The target is Gp91, from Clostridium.

Target sequence: MSKIHELKILPQYFSDVVSGKKIFELRKNDREFEVGDTLVLKEYLQEISDRYKTTLHAQYTGQEVKKEISYILDGGKYGLQEGYVILALGEYKVKSKPPFRVICIDDDCCGELVEGRRYIVTKEIDDRYVLLGLSEGEYPTCYFERI

Starting minibinder: GFEEDFEGMIKKAREIMDEKLLDYPEYRERVREQFRYVMANVDKSASERDLKMAIPSILMKKFGSSPKNARKAAKAMILFIKEMREKQ

Predicted complex (target, then binder):
Amino acid sequence: MSKIHELKILPQYFSDVVSGKKIFELRKNDREFEVGDTLVLKEYLQEISDRYKTTLHAQYTGQEVKKEISYILDGGKYGLQEGYVILALGEYKVKSKPPFRVICIDDDCCGELVEGRRYIVTKEIDDRYVLLGLSEGEYPTCYFERI
Amino acid sequence: GFEEDFEGMIKKAREIMDEKLLDYPEYRERVREQFRYVMANVDKSASERDLKMAIPSILMKKFGSSPKNARKAAKAMILFIKEMREKQ
């Protein structure tokens, strides 16, 4: 059974992973990373303090991206320090396929959606749903919650 | 210019989003990048419906925004765009 590893990631690297510019993670090998494991990269803001005691506390932003480890380069060669690994970031596969049920949690976008109404998703394309009975539209998934 | 527009959008965002995150320079810079992309790639004269369909998808797909953050940020950007059009 593949494992799930939750890791903190700073905002600039989070952005690069999401855009596809950064396709790897360099990490201390302090866990049992294996090919096929899931990485959940959680965007994390570090504490910021100044000498006048204005403190911004460390906290998660609530944003994350999931990746599958597709390859591991162990440290101790090629200039990579012993005890570190490079984890290649592969596509994370979504478990559920259409059809499935969702509930509209926010109908602000569109008059044909009704907050609280259940819909059947017939196709999912990236971050959009096609709904049974509403074949003319592709709706951002953020307006729904899976049931 | 862009900086004035961004500050206007930030004002809307503070009213709608968790303003503590916008105090963090790195997060604010990510929001700036999002706003720059949206203003460059979205038809600002489009209907409110079309904006509400397009902007959240851009934020989730291009920037990895969570559903909640995408809806909030999009709302702030759309309110700013609407005000901009009303002031012409």
């Amino acid at each position: 059974m593949s494992k799930i590893h939750e890791l903190k990631i700073l905002p600039q690297y989070f952005s690069d992973v999401v855009s596809g510019k950064k396709i790897f993670e360099l990490r201390k090998n302090d866990r049992e990373f294996e090919v096929g494991d899931t990485l959940v990269l959680k965007e994390y803001l570090q504490e910021i303090s100044d000498r006048y005691k204005t403190t911004l506390h460390a906290q998660y932003t609530g944003q994350e991206v999931k990746k599958e480890i597709s390859y591991i380069l162990d440290g101790g060669k090629y200039g990579l320090q012993e005890g570190y690994v490079i984890l290649a970031l592969g596509e994370y596969k979504v478990k559920s396929k259409p059809p499935f049920r969702v509930i509209c949690i926010d109908d602000d976008c569109c008059g044909e959606l009704v907050e609280g109404r259940r819909y059947i998703v017939t196709k999912e394309i990236d971050d959009r749903y096609v709904l049974l009975g509403l074949s003319e539209g592709e709706y951002p998934t953020c307006y729904f919650e899976r049931i | 210019g862009f900086e004035e527009d961004f500050e206007g959008m930030i004002k809307k965002a503070r009213e709608i989003m968790d303003e503590k995150l916008l105090d963090y320079p790195e997060y604010r810079e990510r929001v700036r990048e999002q706003f720059r992309y949206v203003m460059a790639n979205v038809d600002k004269s489009a209907s409110e419906r079309d904006l509400k369909m397009a902007i959240p998808s851009i934020l989730m797909k291009k920037f990895g925004s969570s559903p909640k953050n995408a809806r909030k940020a999009a709302k702030a950007m759309i309110l700013f765009i609407k005000e901009m059009r009303e002031k012409q």

Every structure and effect on binding described here was computed, not measured in an experiment.

## Trial 1: K52H

With K52H, the binder's predicted engagement with the target was about the same. In binder helix 3, Lys52 had formed a salt bridge with target Asp108. Histidine gave that up but stayed against Cys109 and hydrogen-bonded to Tyr143. Binder Lys75 took over the bridge, which may have offset the loss. The starting design remained the incumbent.

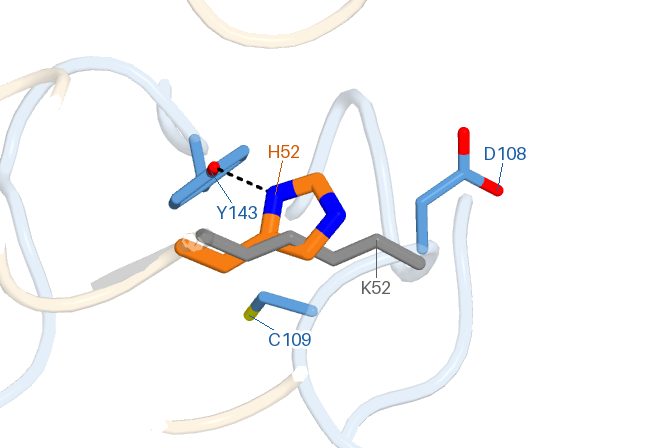
K52H near target Asp108, Cys109 and Tyr143, with the old side chain gray, the new one orange and target residues blue. The close-ups each come from a single predicted structure, whose polar contacts are dashed; the description keeps to bonds found in a majority of the models.

## Trial 2: G64H

For G64H, the prediction was a large improvement in binding. Gly64, in a binder loop, had only grazed the target. Histidine rested against target Val18 and made a backbone-to-backbone hydrogen bond with Glu64, while the backbone of binder Phe63 bonded to target Gln63. Anchoring this loop apparently outweighed contacts lost at binder Asp23 and Tyr24. This design became the incumbent.

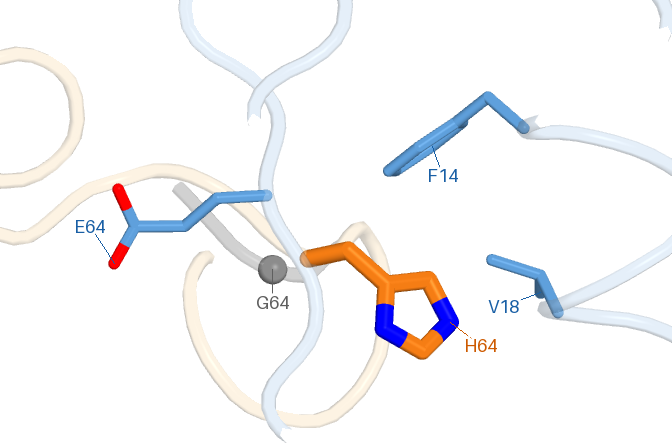
G64H with target Phe14, Val18 and Glu64.

## Trial 3: R49E

Taken alone, R49E was expected to bind less tightly than the incumbent and was dropped. Arg49, in binder helix 3, had paired with target Glu112. Glutamate still touched target Cys110 and found the backbone of Gly111, but the salt bridge was gone. A negative charge probably suited this acidic neighborhood poorly.

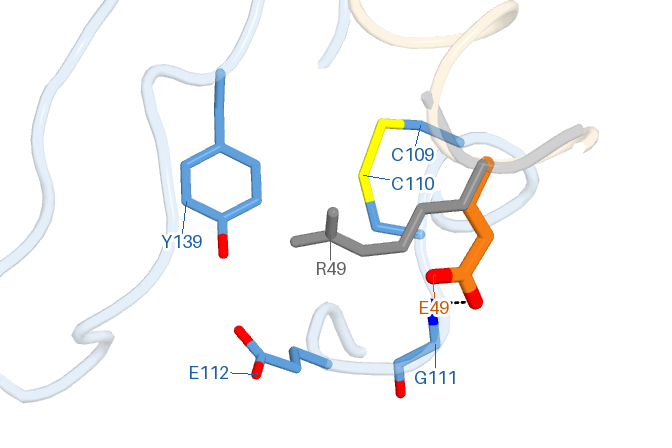
R49E with target Cys110, Gly111 and Glu112.

## Trial 4: Y27I

The Y27I change compromised predicted affinity and was not kept. Tyr27, in binder helix 2, had leaned on target Leu45, whereas isoleucine met Thr61 instead. The shorter, branched side chain may have lacked the ring's reach.

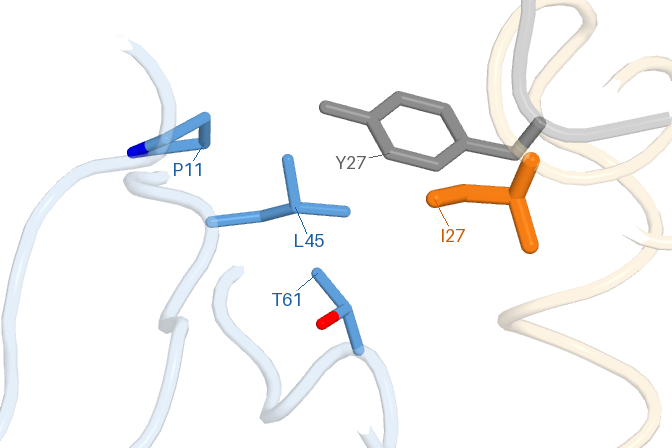
Y27I with target Pro11, Leu45 and Thr61.

## Trial 5: L21N/M60Y

When the binder took on L21N/M60Y, its modelled engagement was severely impaired. Binder loop residue Leu21 had lain against target Gln59 and Thr61. Asparagine hydrogen-bonded to Gln59 and the Tyr60 backbone but left Thr61. In binder helix 3, tyrosine kept Met60's contact with target Cys142 and lost the one with Asp127. Either change could have been responsible, and both were discarded.

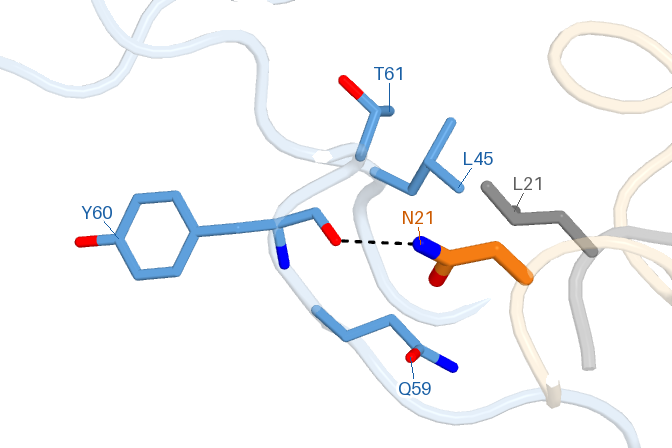
L21N with target Gln59, Tyr60 and Thr61.

## Trial 6: R30I

The computed verdict on R30I was much weaker binding. Arg30, in binder helix 2, had formed a salt bridge with target Glu43. Isoleucine touched target Thr61 but had no charge to offer, a likely reason for the decline. Arginine stayed.

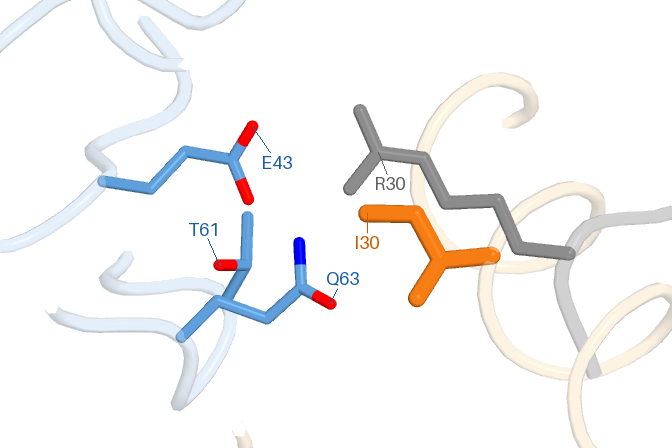
R30I with target Glu43, Thr61 and Gln63.

## Trial 7: R30L/K52R

The R30L/K52R variant was predicted to bind far less tightly and was rejected. It could not be placed reliably on the target, so its new contacts were unknown. Leucine could not preserve binder Arg30's bridge to target Glu43, echoing the previous trial, but K52R may also have contributed.

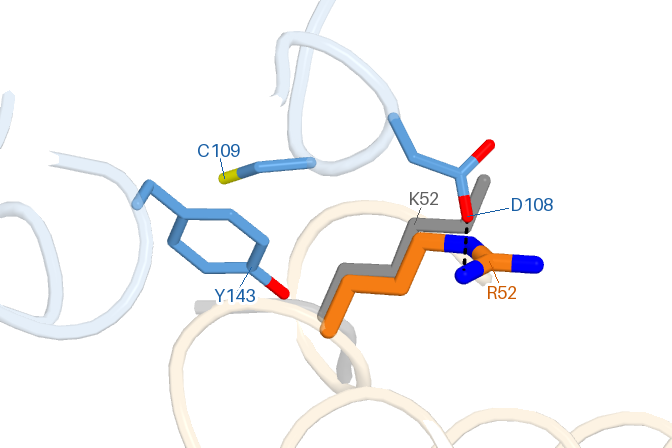
K52R with target Asp108, Cys109 and Tyr143.

## Trial 8: L21Q

The L21Q change lowered computed affinity and was set aside. Glutamine stayed beside target Gln59 and added hydrogen bonds there and to the Thr61 backbone, but lost leucine's packing against Thr61. Polar bonds seemed a poor trade for a snug nonpolar fit, perhaps because an amide must shed water to make them.

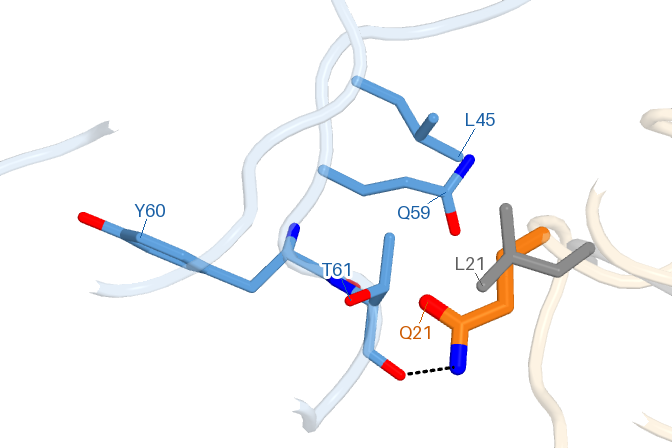
L21Q with target Gln59, Tyr60 and Thr61.

## Trial 9: L21I

With L21I, the binder's engagement was expected to be roughly preserved. Isoleucine retained leucine's contacts with target Gln59 and Thr61 and also reached Leu45. This supported a preference for a hydrophobic side chain here, but the incumbent kept its leucine.

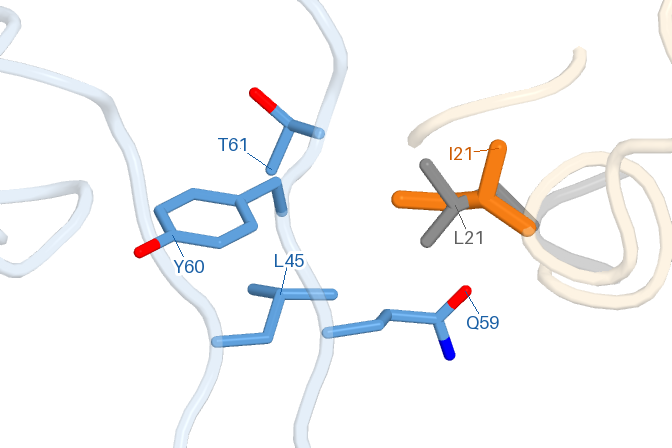
L21I with target Leu45, Gln59 and Thr61.

## Trial 10: F63W

For F63W, the prediction was weaker binding, so phenylalanine stayed at the end of binder helix 3. Both residues hydrogen-bonded to target Gln63 through their backbone, so the direct contact did not explain the result. The larger ring may have nudged the helix, since binder Pro56 lost touch with target Pro140 and Tyr143.

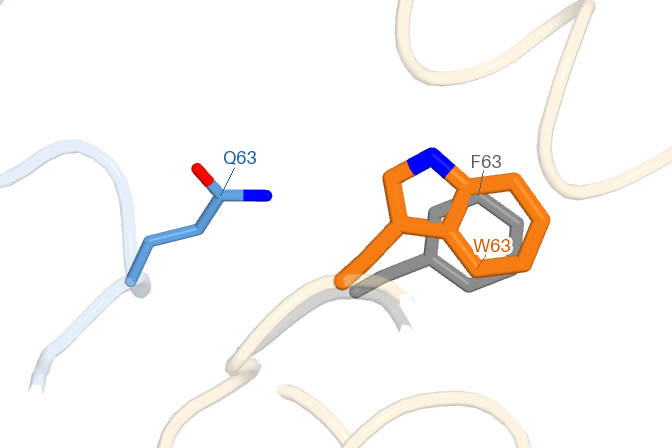
F63W with target Gln63.

## Trial 11: M53K

On its own, M53K was predicted to bind about as tightly as the incumbent and was not adopted. Met53, in binder helix 3, had touched target Cys110, Gly137 and Tyr139. Lysine lay against Cys110 and Pro140 and hydrogen-bonded to the backbones of Glu136 and Glu138. Its long hydrocarbon stem plausibly stood in for methionine.

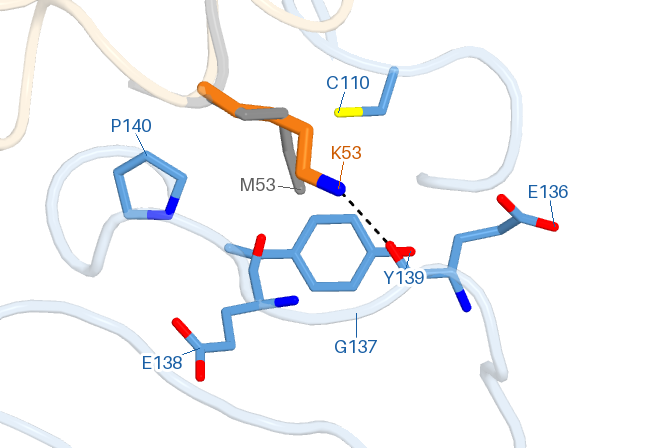
M53K with target Cys110, Glu136, Glu138 and Pro140.

## Trial 12: H64E

The H64E change sharply reduced predicted affinity, and histidine was retained. No trustworthy bound arrangement emerged to compare with histidine's hold on target Val18 and Glu64. Repulsion between the new glutamate and the target's Glu64 was one possible cause.

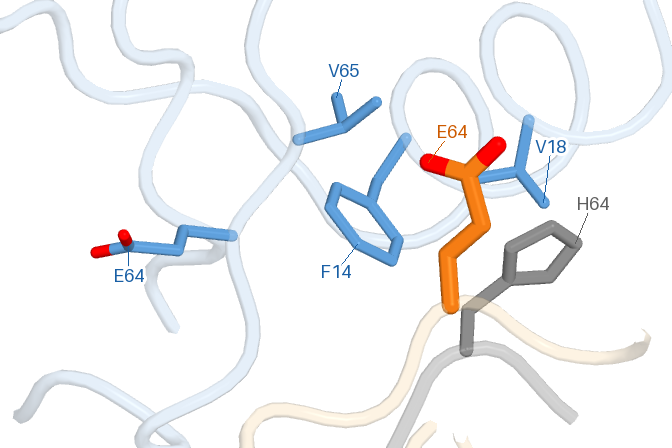
H64E with target Phe14, Val18 and Glu64.

## Trial 13: Y27R/K75R

Once the binder carried Y27R/K75R, its computed engagement fell steeply. Binder Tyr27 had rested on target Leu45, while Lys75, in binder helix 4, had only brushed target Asp108. The new complex was too uncertain to interpret, and neither change could be blamed individually. The incumbent stood.

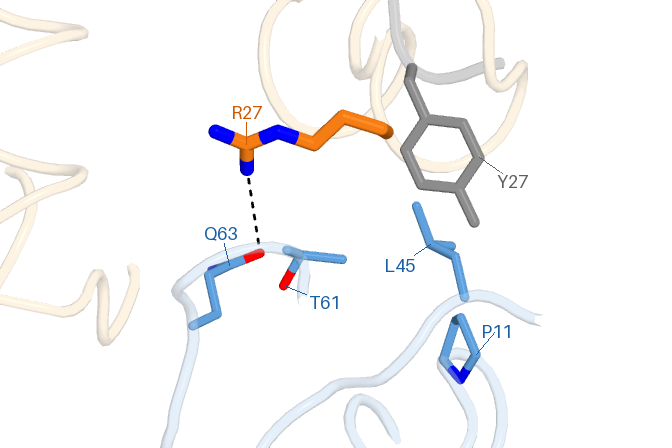
Y27R with target Leu45, Thr61 and Gln63.

## Trial 14: K52H/M60R

The computed verdict on K52H/M60R was improved binding, and the pair entered the incumbent. Binder His52 gave up lysine's salt bridge but nestled against target Asp108, Cys109 and Tyr143, hydrogen-bonding to the tyrosine. Binder Arg60 exchanged methionine's contacts with target Asp127 and Cys142 for a hydrogen bond to Thr141, while binder Ser57 bonded to Asp127.

K52H alone had made little difference, hinting that M60R or the combination mattered. That earlier trial lacked G64H, however, so the credit remained uncertain.

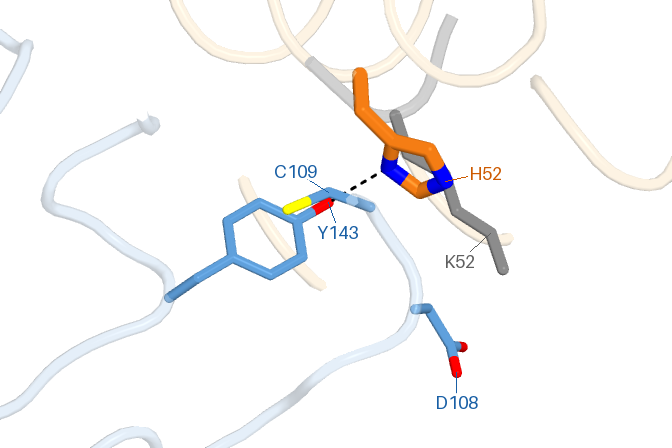
K52H with target Asp108, Cys109 and Tyr143.

## Trial 15: R49K

By itself, R49K was expected to bind about as well as the incumbent, which kept arginine. Lysine preserved the salt bridge to target Glu112 and added hydrogen bonds to the Glu136 and Glu138 backbones. Alongside R49E, this suggested that positive charge mattered more than the exact side chain.

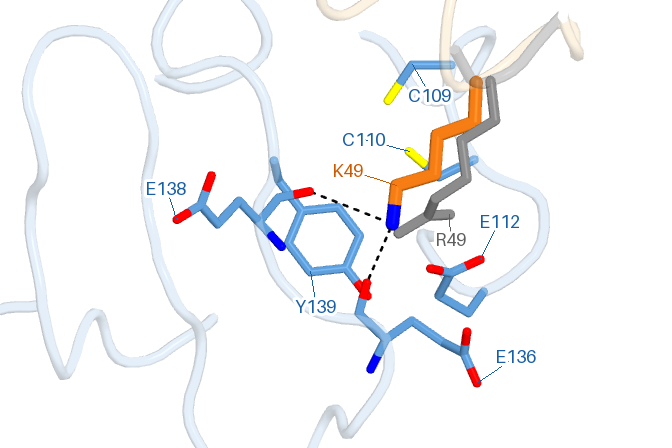
R49K with target Glu112, Glu136 and Glu138.

## Trial 16: Y27N

The Y27N change weakened modelled affinity and was dropped. In this incumbent, binder Tyr27 spanned target Leu45 and Thr61, but asparagine reached only Thr61. A small polar group probably could not replace the ring's broad surface.

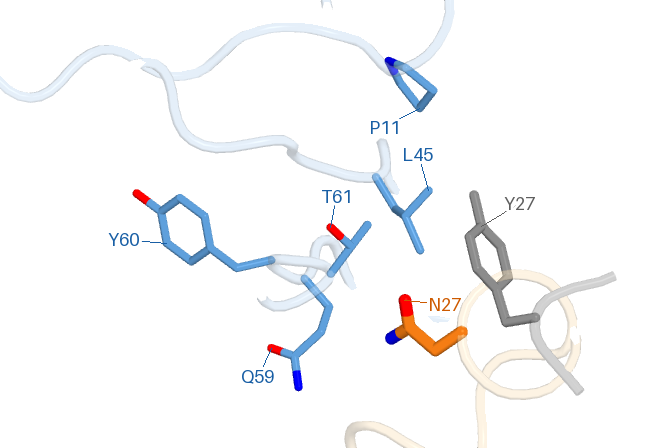
Y27N with target Leu45, Gln59 and Thr61.

## Trial 17: M53L

With M53L, the binder's predicted engagement was enhanced, and the change was carried forward. Leucine kept methionine's packing against target Arg128, Tyr139 and Pro140, though it lost the Glu138 contact and a backbone hydrogen bond to Arg128. Binder Arg49 gained a bond to the target's Glu138 backbone. The contacts offered no clear explanation, but the less flexible leucine may have been easier to hold in place.

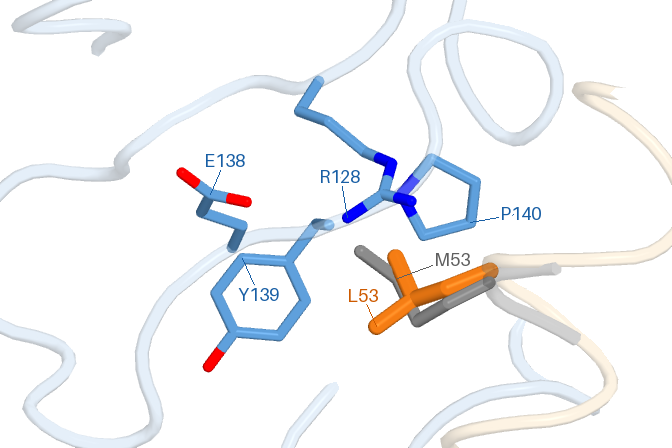
M53L with target Arg128, Glu138, Tyr139 and Pro140.

## Trial 18: Y27L

For Y27L, the prediction was weaker binding, and tyrosine stayed. Leucine retained the contacts with target Leu45 and Thr61 and added Gln59, so simply reaching Leu45 was apparently not enough. Nearby, binder Leu21 lost target Thr61, and binder Arg30 lost its hydrogen bond to target Gln63. The aromatic ring may have helped position its neighbors.

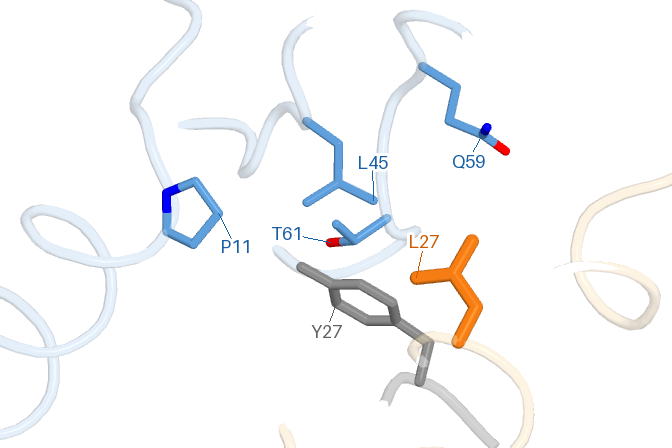
Y27L with target Leu45, Gln59 and Thr61.

## What this target wants

The best design combined G64H/K52H/M60R/M53L and was predicted to bind far better than the starting one.

Final sequence: GFEEDFEGMIKKAREIMDEKLLDYPEYRERVREQFRYVMANVDKSASERDLHLAIPSILRKKFHSSPKNARKAAKAMILFIKEMREKQ

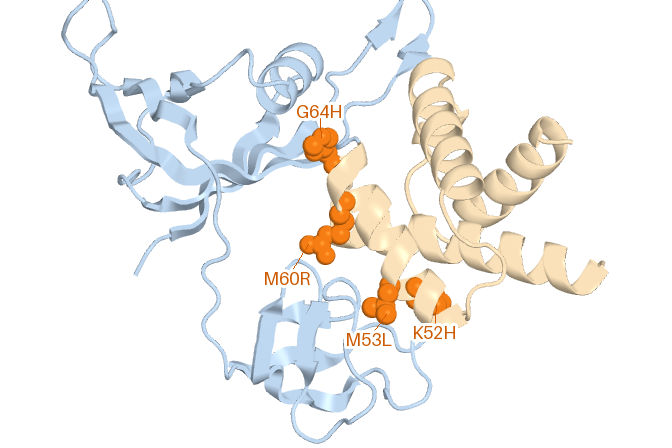
The final complex, with the target pale blue, the binder pale orange and the changed side chains as orange spheres.

The predictions favored histidine at binder position 64, the source of the largest gain, where it met target Val18 and paired its backbone with Glu64. Along binder helix 3, they favored leucine at 53 against target Tyr139 and Pro140, and histidine at 52 together with arginine at 60, hydrogen-bonded to target Tyr143 and Thr141.

They also favored keeping arginine at binder position 30 opposite target Glu43, and either arginine or lysine at 49 opposite Glu112. The target patch around Leu45, Gln59 and Thr61 was best served by tyrosine at 27 and leucine or isoleucine at 21. Binder Lys61 and Arg71 formed salt bridges with target Asp126 and Asp106 in both the starting and final models, though neither was varied.

The predictions argued against glutamate at binder position 49 or 64, an aliphatic residue at 30, a polar amide at 21, tryptophan at 63 and the smaller replacements tried for Tyr27.